User: The target is the DUF1488 domain-containing protein from Pararobbsia alpina.

Target sequence: MNIKLSTEPTLSGDGQFLEFVTEVNGREVRCALAREALETWFWVPPDAALSRLTRAYLDGSKRIAVVLERRIVKQAAEPVVLRAEHFSG

Starting minibinder: SEREMSEVFFKGQVRLIAKLKAKGYSPRAVFQFFKKNRDKIYPIFTAFYETGDEAALDAANDALI

Reply: All structures and effects described here are model predictions, untested by experiment.

User: What happens with Glu2 to Leu and Val30 to Ile in the binder?

Reply: Predicted affinity rises. Position 2, in the first helix, gives up a salt bridge to target Arg55 and gains no stable contact. Ile30, in the second helix, rests against target Ser88 as valine does. Binder Gln13 also trades its hydrogen bond to target Trp43 for bonds to Arg63 and the Trp41 backbone. Neither mutation can be credited alone, and both enter the parent sequence.

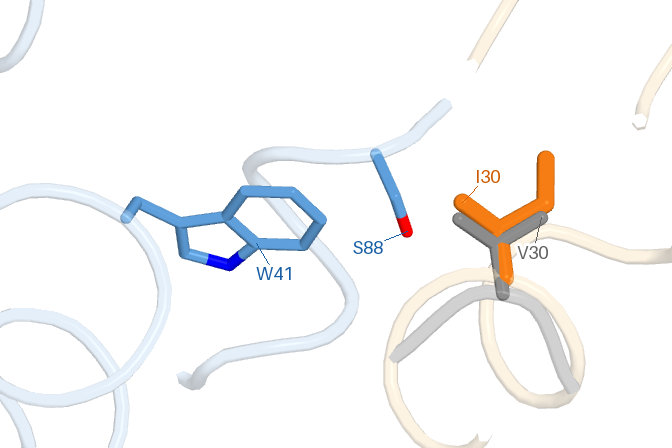
Val30 to Ile near target Trp41 and Ser88, with the old side chain gray, the new one orange and target residues blue. Only one of the repeated predictions is pictured each time, with dashes for its possible hydrogen bonds; the discussion ignores those that don't recur across predictions.

User: What about Gln13 to Gly with Ile41 to Val?

Reply: Computed binding goes down sharply, and no reliable bound arrangement emerges. In the parent, Gln13 lies against target Trp41 and supplies hydrogen bonds, while binder Ile41 touches target Trp43. Both mutations shrink side chains, and glycine can weaken a helix, so either could be responsible.

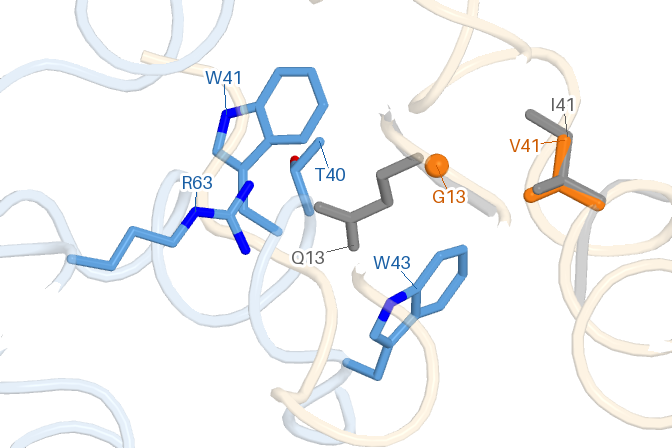
Gln13 to Gly and Ile41 to Val, overlaid on the parent's pose, near target Trp41, Trp43 and Arg63.

User: And Lys21 to Phe with Phe31 to Tyr?

Reply: The pair is predicted to be neutral. Lys21 contacts target Gly89, whereas Phe21 only grazes it and Ser88. Tyr31 stays against target Glu36, Ala84 and Glu85, exchanges Thr40 for Trp41, and hydrogen-bonds to Glu36. Gains and losses may cancel, and the parent sequence stays.

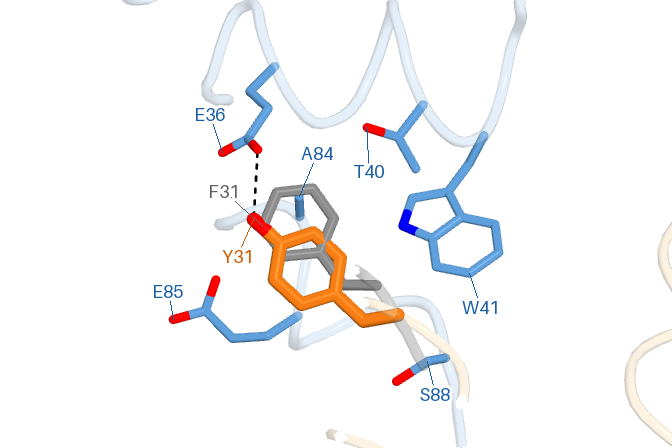
Phe31 to Tyr among target Glu36, Thr40, Trp41, Ala84 and Glu85.

User: How does Phe9 to Tyr fare?

Reply: It is predicted to bind worse. Both rings sit against target Trp43, so the contacts do not explain the drop. The added hydroxyl may be poorly accommodated there.

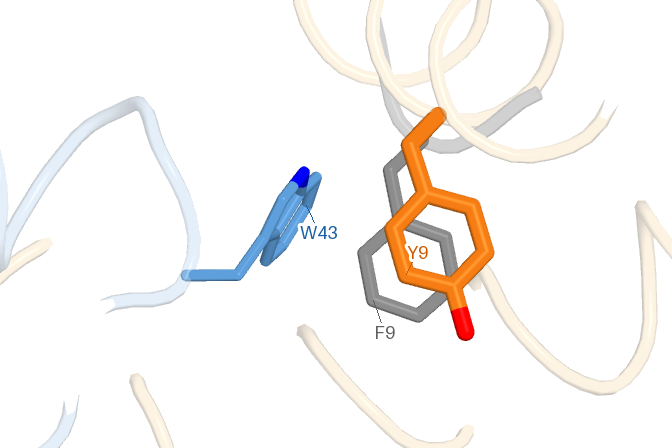
Phe9 to Tyr beside target Trp43.

User: What does Ile17 to Tyr do?

Reply: Predicted affinity increases. Isoleucine in this first-helix position touches only target Trp41. Tyrosine keeps that contact and reaches farther, hydrogen-bonding to target Ser88 and the Gly89 backbone. A ring tipped with a hydroxyl plausibly suits a tryptophan bordered by a polar loop. Elsewhere, binder Leu2 settles against target Arg52 and Arg55, and binder Gln13 switches its hydrogen bonding back to target Trp43. Tyr17 joins the parent sequence.

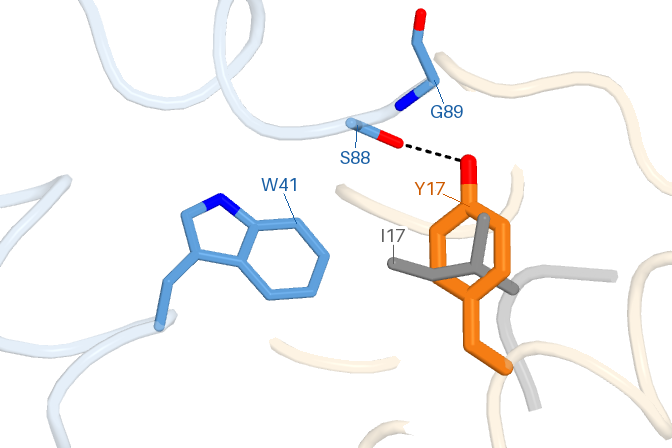
Ile17 to Tyr with target Trp41, Ser88 and Gly89.

User: What if Gln13 to Leu is made?

Reply: That is predicted to be strongly deleterious, leaving no dependable placement of the binder. Glutamine both contacts target Trp41 and hydrogen-bonds to Trp43. Leucine has similar bulk but no polar group, which suggests that the amide matters.

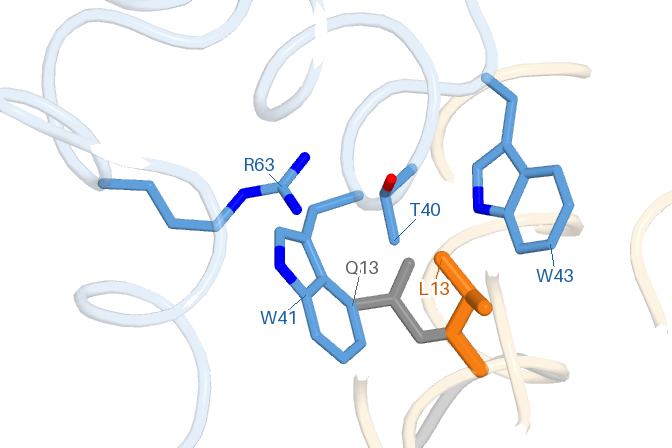
Gln13 to Leu, overlaid on the parent's pose, near target Trp41, Trp43 and Arg63.

User: How about Phe45 to Ile?

Reply: Computed binding goes down. Phe45, in the second helix, lies against target Trp43, but isoleucine finds no lasting partner. The binder shifts, losing the contacts of its Leu2 and the salt bridge from its Arg3 to target Asp59. The aromatic ring probably helps hold the orientation.

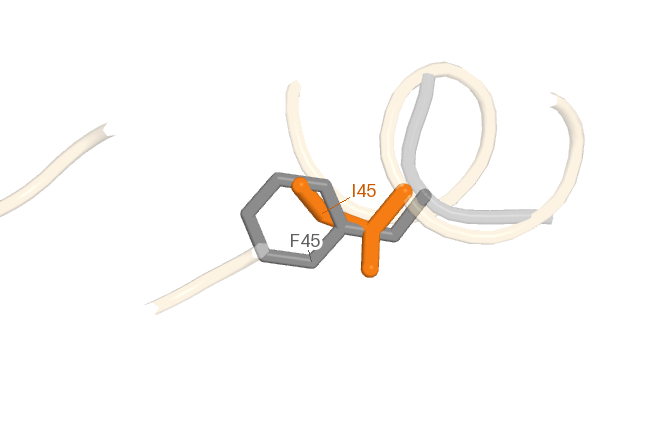
Phe45 to Ile, with the parent binder overlaid on the new pose.

User: What comes of the reversion Leu2 to Glu?

Reply: Predicted affinity falls. Glutamate forms salt bridges with target Arg52 and Arg55, where leucine simply nestles against them. Exposed charge pairs may barely repay the cost of shedding water, while leucine can cover the nonpolar stems of arginines. Leu2 stays.

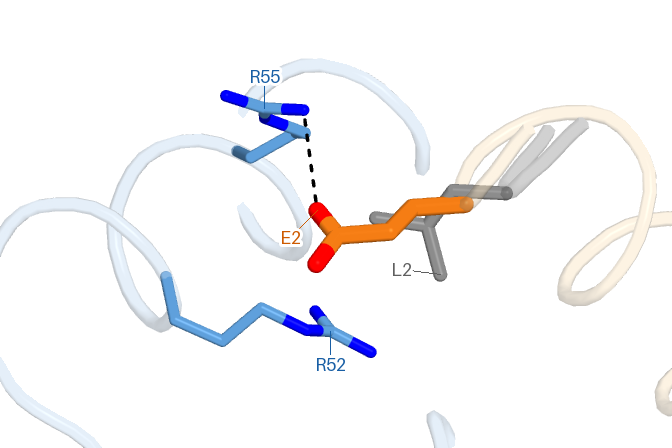
Leu2 to Glu beside target Arg52 and Arg55.

User: And Ile30 to Phe together with Phe31 to Leu?

Reply: This variant is predicted to bind far worse. Ile30 only brushes target Trp41 and Ser88, while Phe30 presses on Thr40 and Trp41. Leu31 keeps target Thr40 and Ala84 but loses Glu36, Trp41 and Glu85. The binder moves, and its Tyr17 leaves target Trp41. Relocating the ring seems to disturb the fit, though the mutations' effects cannot be separated.

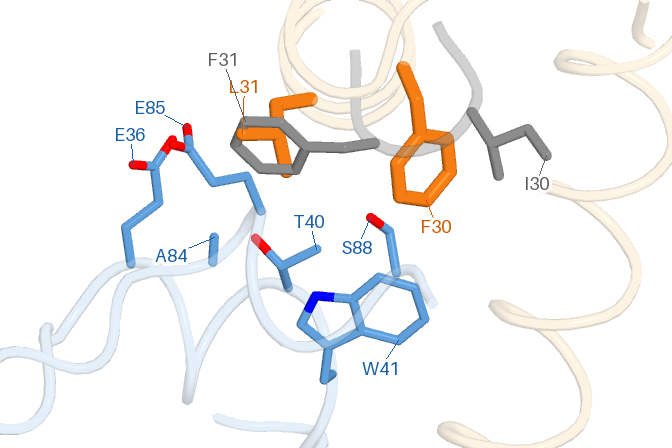
Ile30 to Phe and Phe31 to Leu near target Glu36, Thr40, Trp41, Ala84 and Glu85.

User: What does Phe45 to Lys give?

Reply: Predicted affinity decreases steeply. Like isoleucine, lysine fails to keep the contact with target Trp43, and the binder again shifts and loses the interactions of its Leu2 and Arg3. Both results point to a need for the ring, with charge perhaps an added cost.

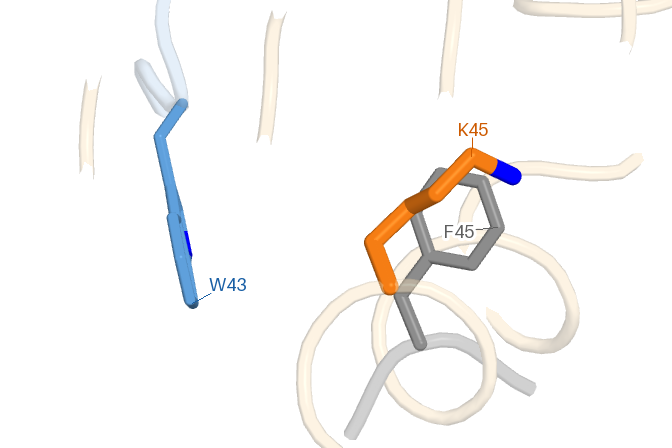
Phe45 to Lys near target Trp43.

User: How does Tyr42 to Glu turn out?

Reply: Computed binding goes down a long way, and the complex cannot be modelled with confidence. Tyr42 is another second-helix ring against target Trp43. A short, charged side chain is probably a poor cover for that broad aromatic surface.

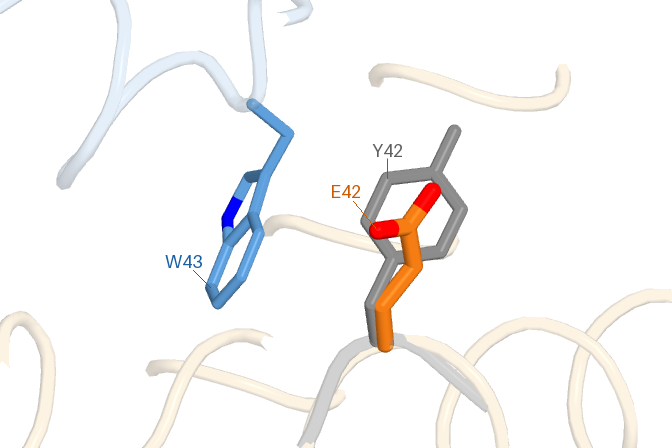
Tyr42 to Glu, overlaid on the parent's pose, beside target Trp43.

User: What about Leu2 to Ile?

Reply: The variant is predicted to bind much worse. Both isomers touch target Arg52 and Arg55, so the contacts offer no explanation. Isoleucine branches closer to the backbone and may fit this helix position less well.

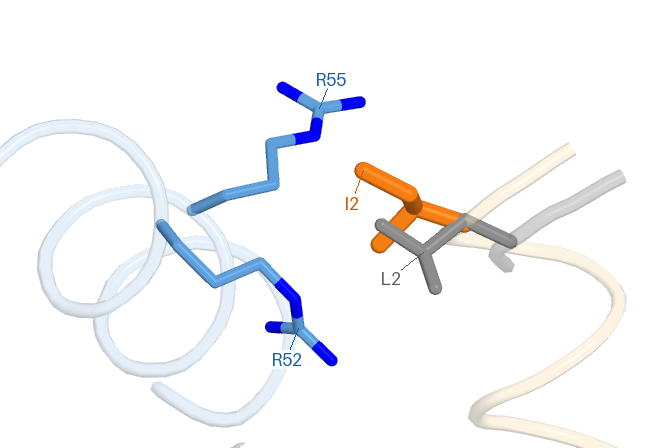
Leu2 to Ile beside target Arg52 and Arg55.

User: And Leu2 to Gln with Phe10 to Glu?

Reply: Predicted affinity falls sharply. Gln2 still lies against target Arg52 and Arg55. Phe10, in the first helix, rests on target Arg63, but Glu10 makes no persistent contact despite its complementary charge. Losing the ring may matter, although position 2 is also sensitive and could contribute.

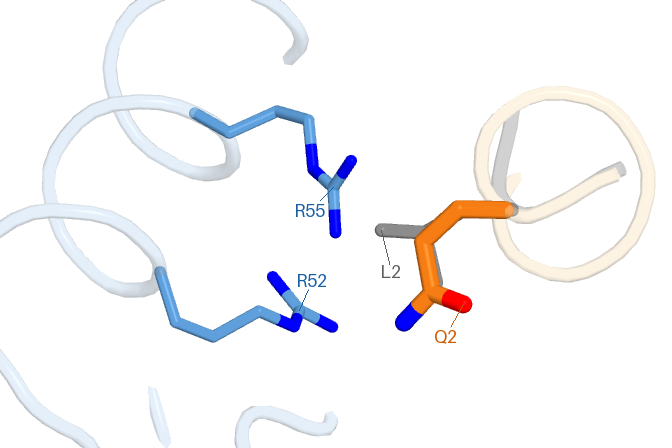
Leu2 to Gln beside target Arg52 and Arg55.

User: What is the effect of Phe34 to Tyr?

Reply: It is predicted to be highly deleterious. Either ring contacts target Trp41 and Trp43, but binder Pro27 loses its packing against target Ser88 and Gly89. The hydroxyl may crowd a snug, nonpolar site and nudge the second helix.

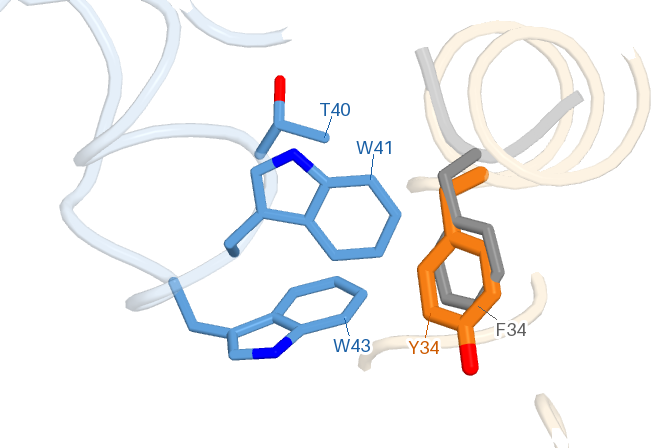
Phe34 to Tyr near target Thr40, Trp41 and Trp43.

User: How does Phe10 to Tyr do?

Reply: Computed binding goes up. Tyrosine lies against target Arg63 just as phenylalanine does, so no new contact accounts for the gain. Its ring may pair better with the arginine's positive charge, or its hydroxyl may suit the polar surroundings. The parent sequence takes on Tyr10.

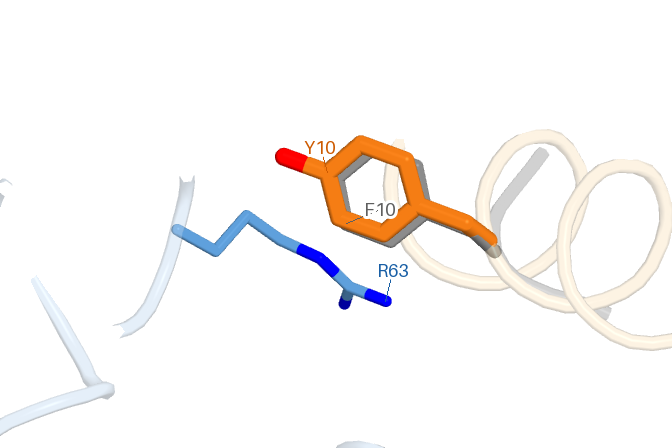
Phe10 to Tyr beside target Arg63.

User: What happens with Phe34 to Glu?

Reply: Predicted affinity decreases greatly, and no credible binding geometry is found. The mutation replaces a ring touching target Trp41 and Trp43 with a charged group. Together with the tyrosine result, this suggests that the site tolerates polar groups poorly.

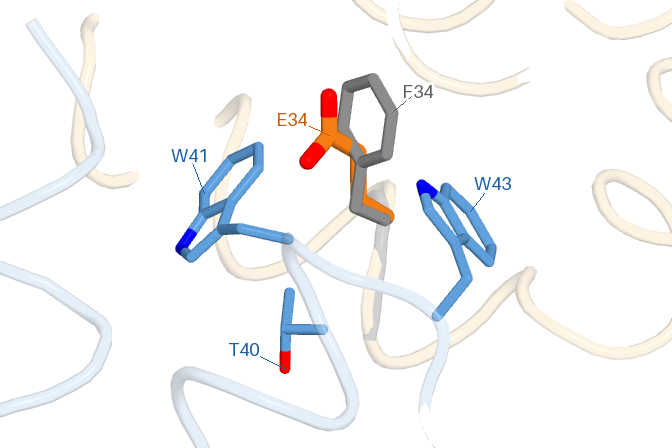
Phe34 to Glu, overlaid on the parent's pose, near target Thr40, Trp41 and Trp43.

User: Which design comes out best overall?

Reply: The one carrying Glu2 to Leu, Phe10 to Tyr, Ile17 to Tyr and Val30 to Ile. It is predicted to bind far better than the starting design, and its interface is modelled with confidence.

Final sequence: SLREMSEVFYKGQVRLYAKLKAKGYSPRAIFQFFKKNRDKIYPIFTAFYETGDEAALDAANDALI

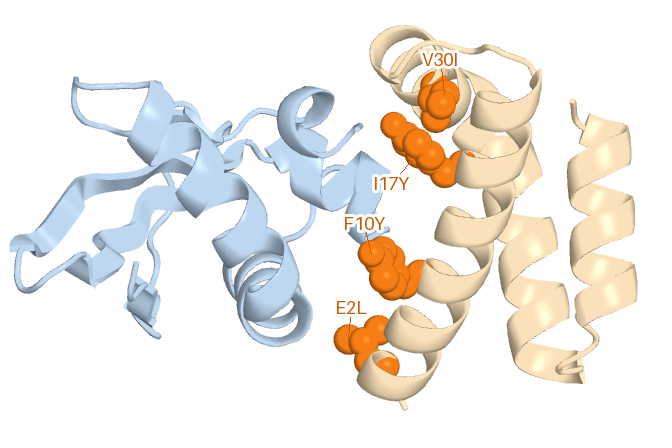
The final complex, with the target pale blue, the binder pale orange and the mutated side chains as orange spheres.

User: What does this target want from a binder?

Reply: The predictions favor a largely aromatic cover over target Trp41 and Trp43. Binder Phe9, Ile41, Tyr42 and Phe45 surround Trp43, Phe34 touches both tryptophans, and Phe31 spans target Trp41 and the neighbouring helical surface. Polar groups are favored where they have partners: binder Gln13 bonds to target Trp43, and binder Tyr17 to target Ser88 and Gly89.

Against the target's arginines, the predictions prefer binder Leu2 on Arg52 and Arg55, and binder Tyr10 on Arg63. The binder's Arg3 and Lys35 keep salt bridges to target Asp59 and Glu36, and its Arg38 bonds to the target backbone, though these positions are never varied.

The changes to avoid in the binder are charges at positions 34, 42 and 45, loss of the ring at 45 or the amide at 13, hydroxyls on Phe9 or Phe34, and isoleucine or glutamate at 2. Even a new salt bridge or a near-identical side chain can lower predicted affinity.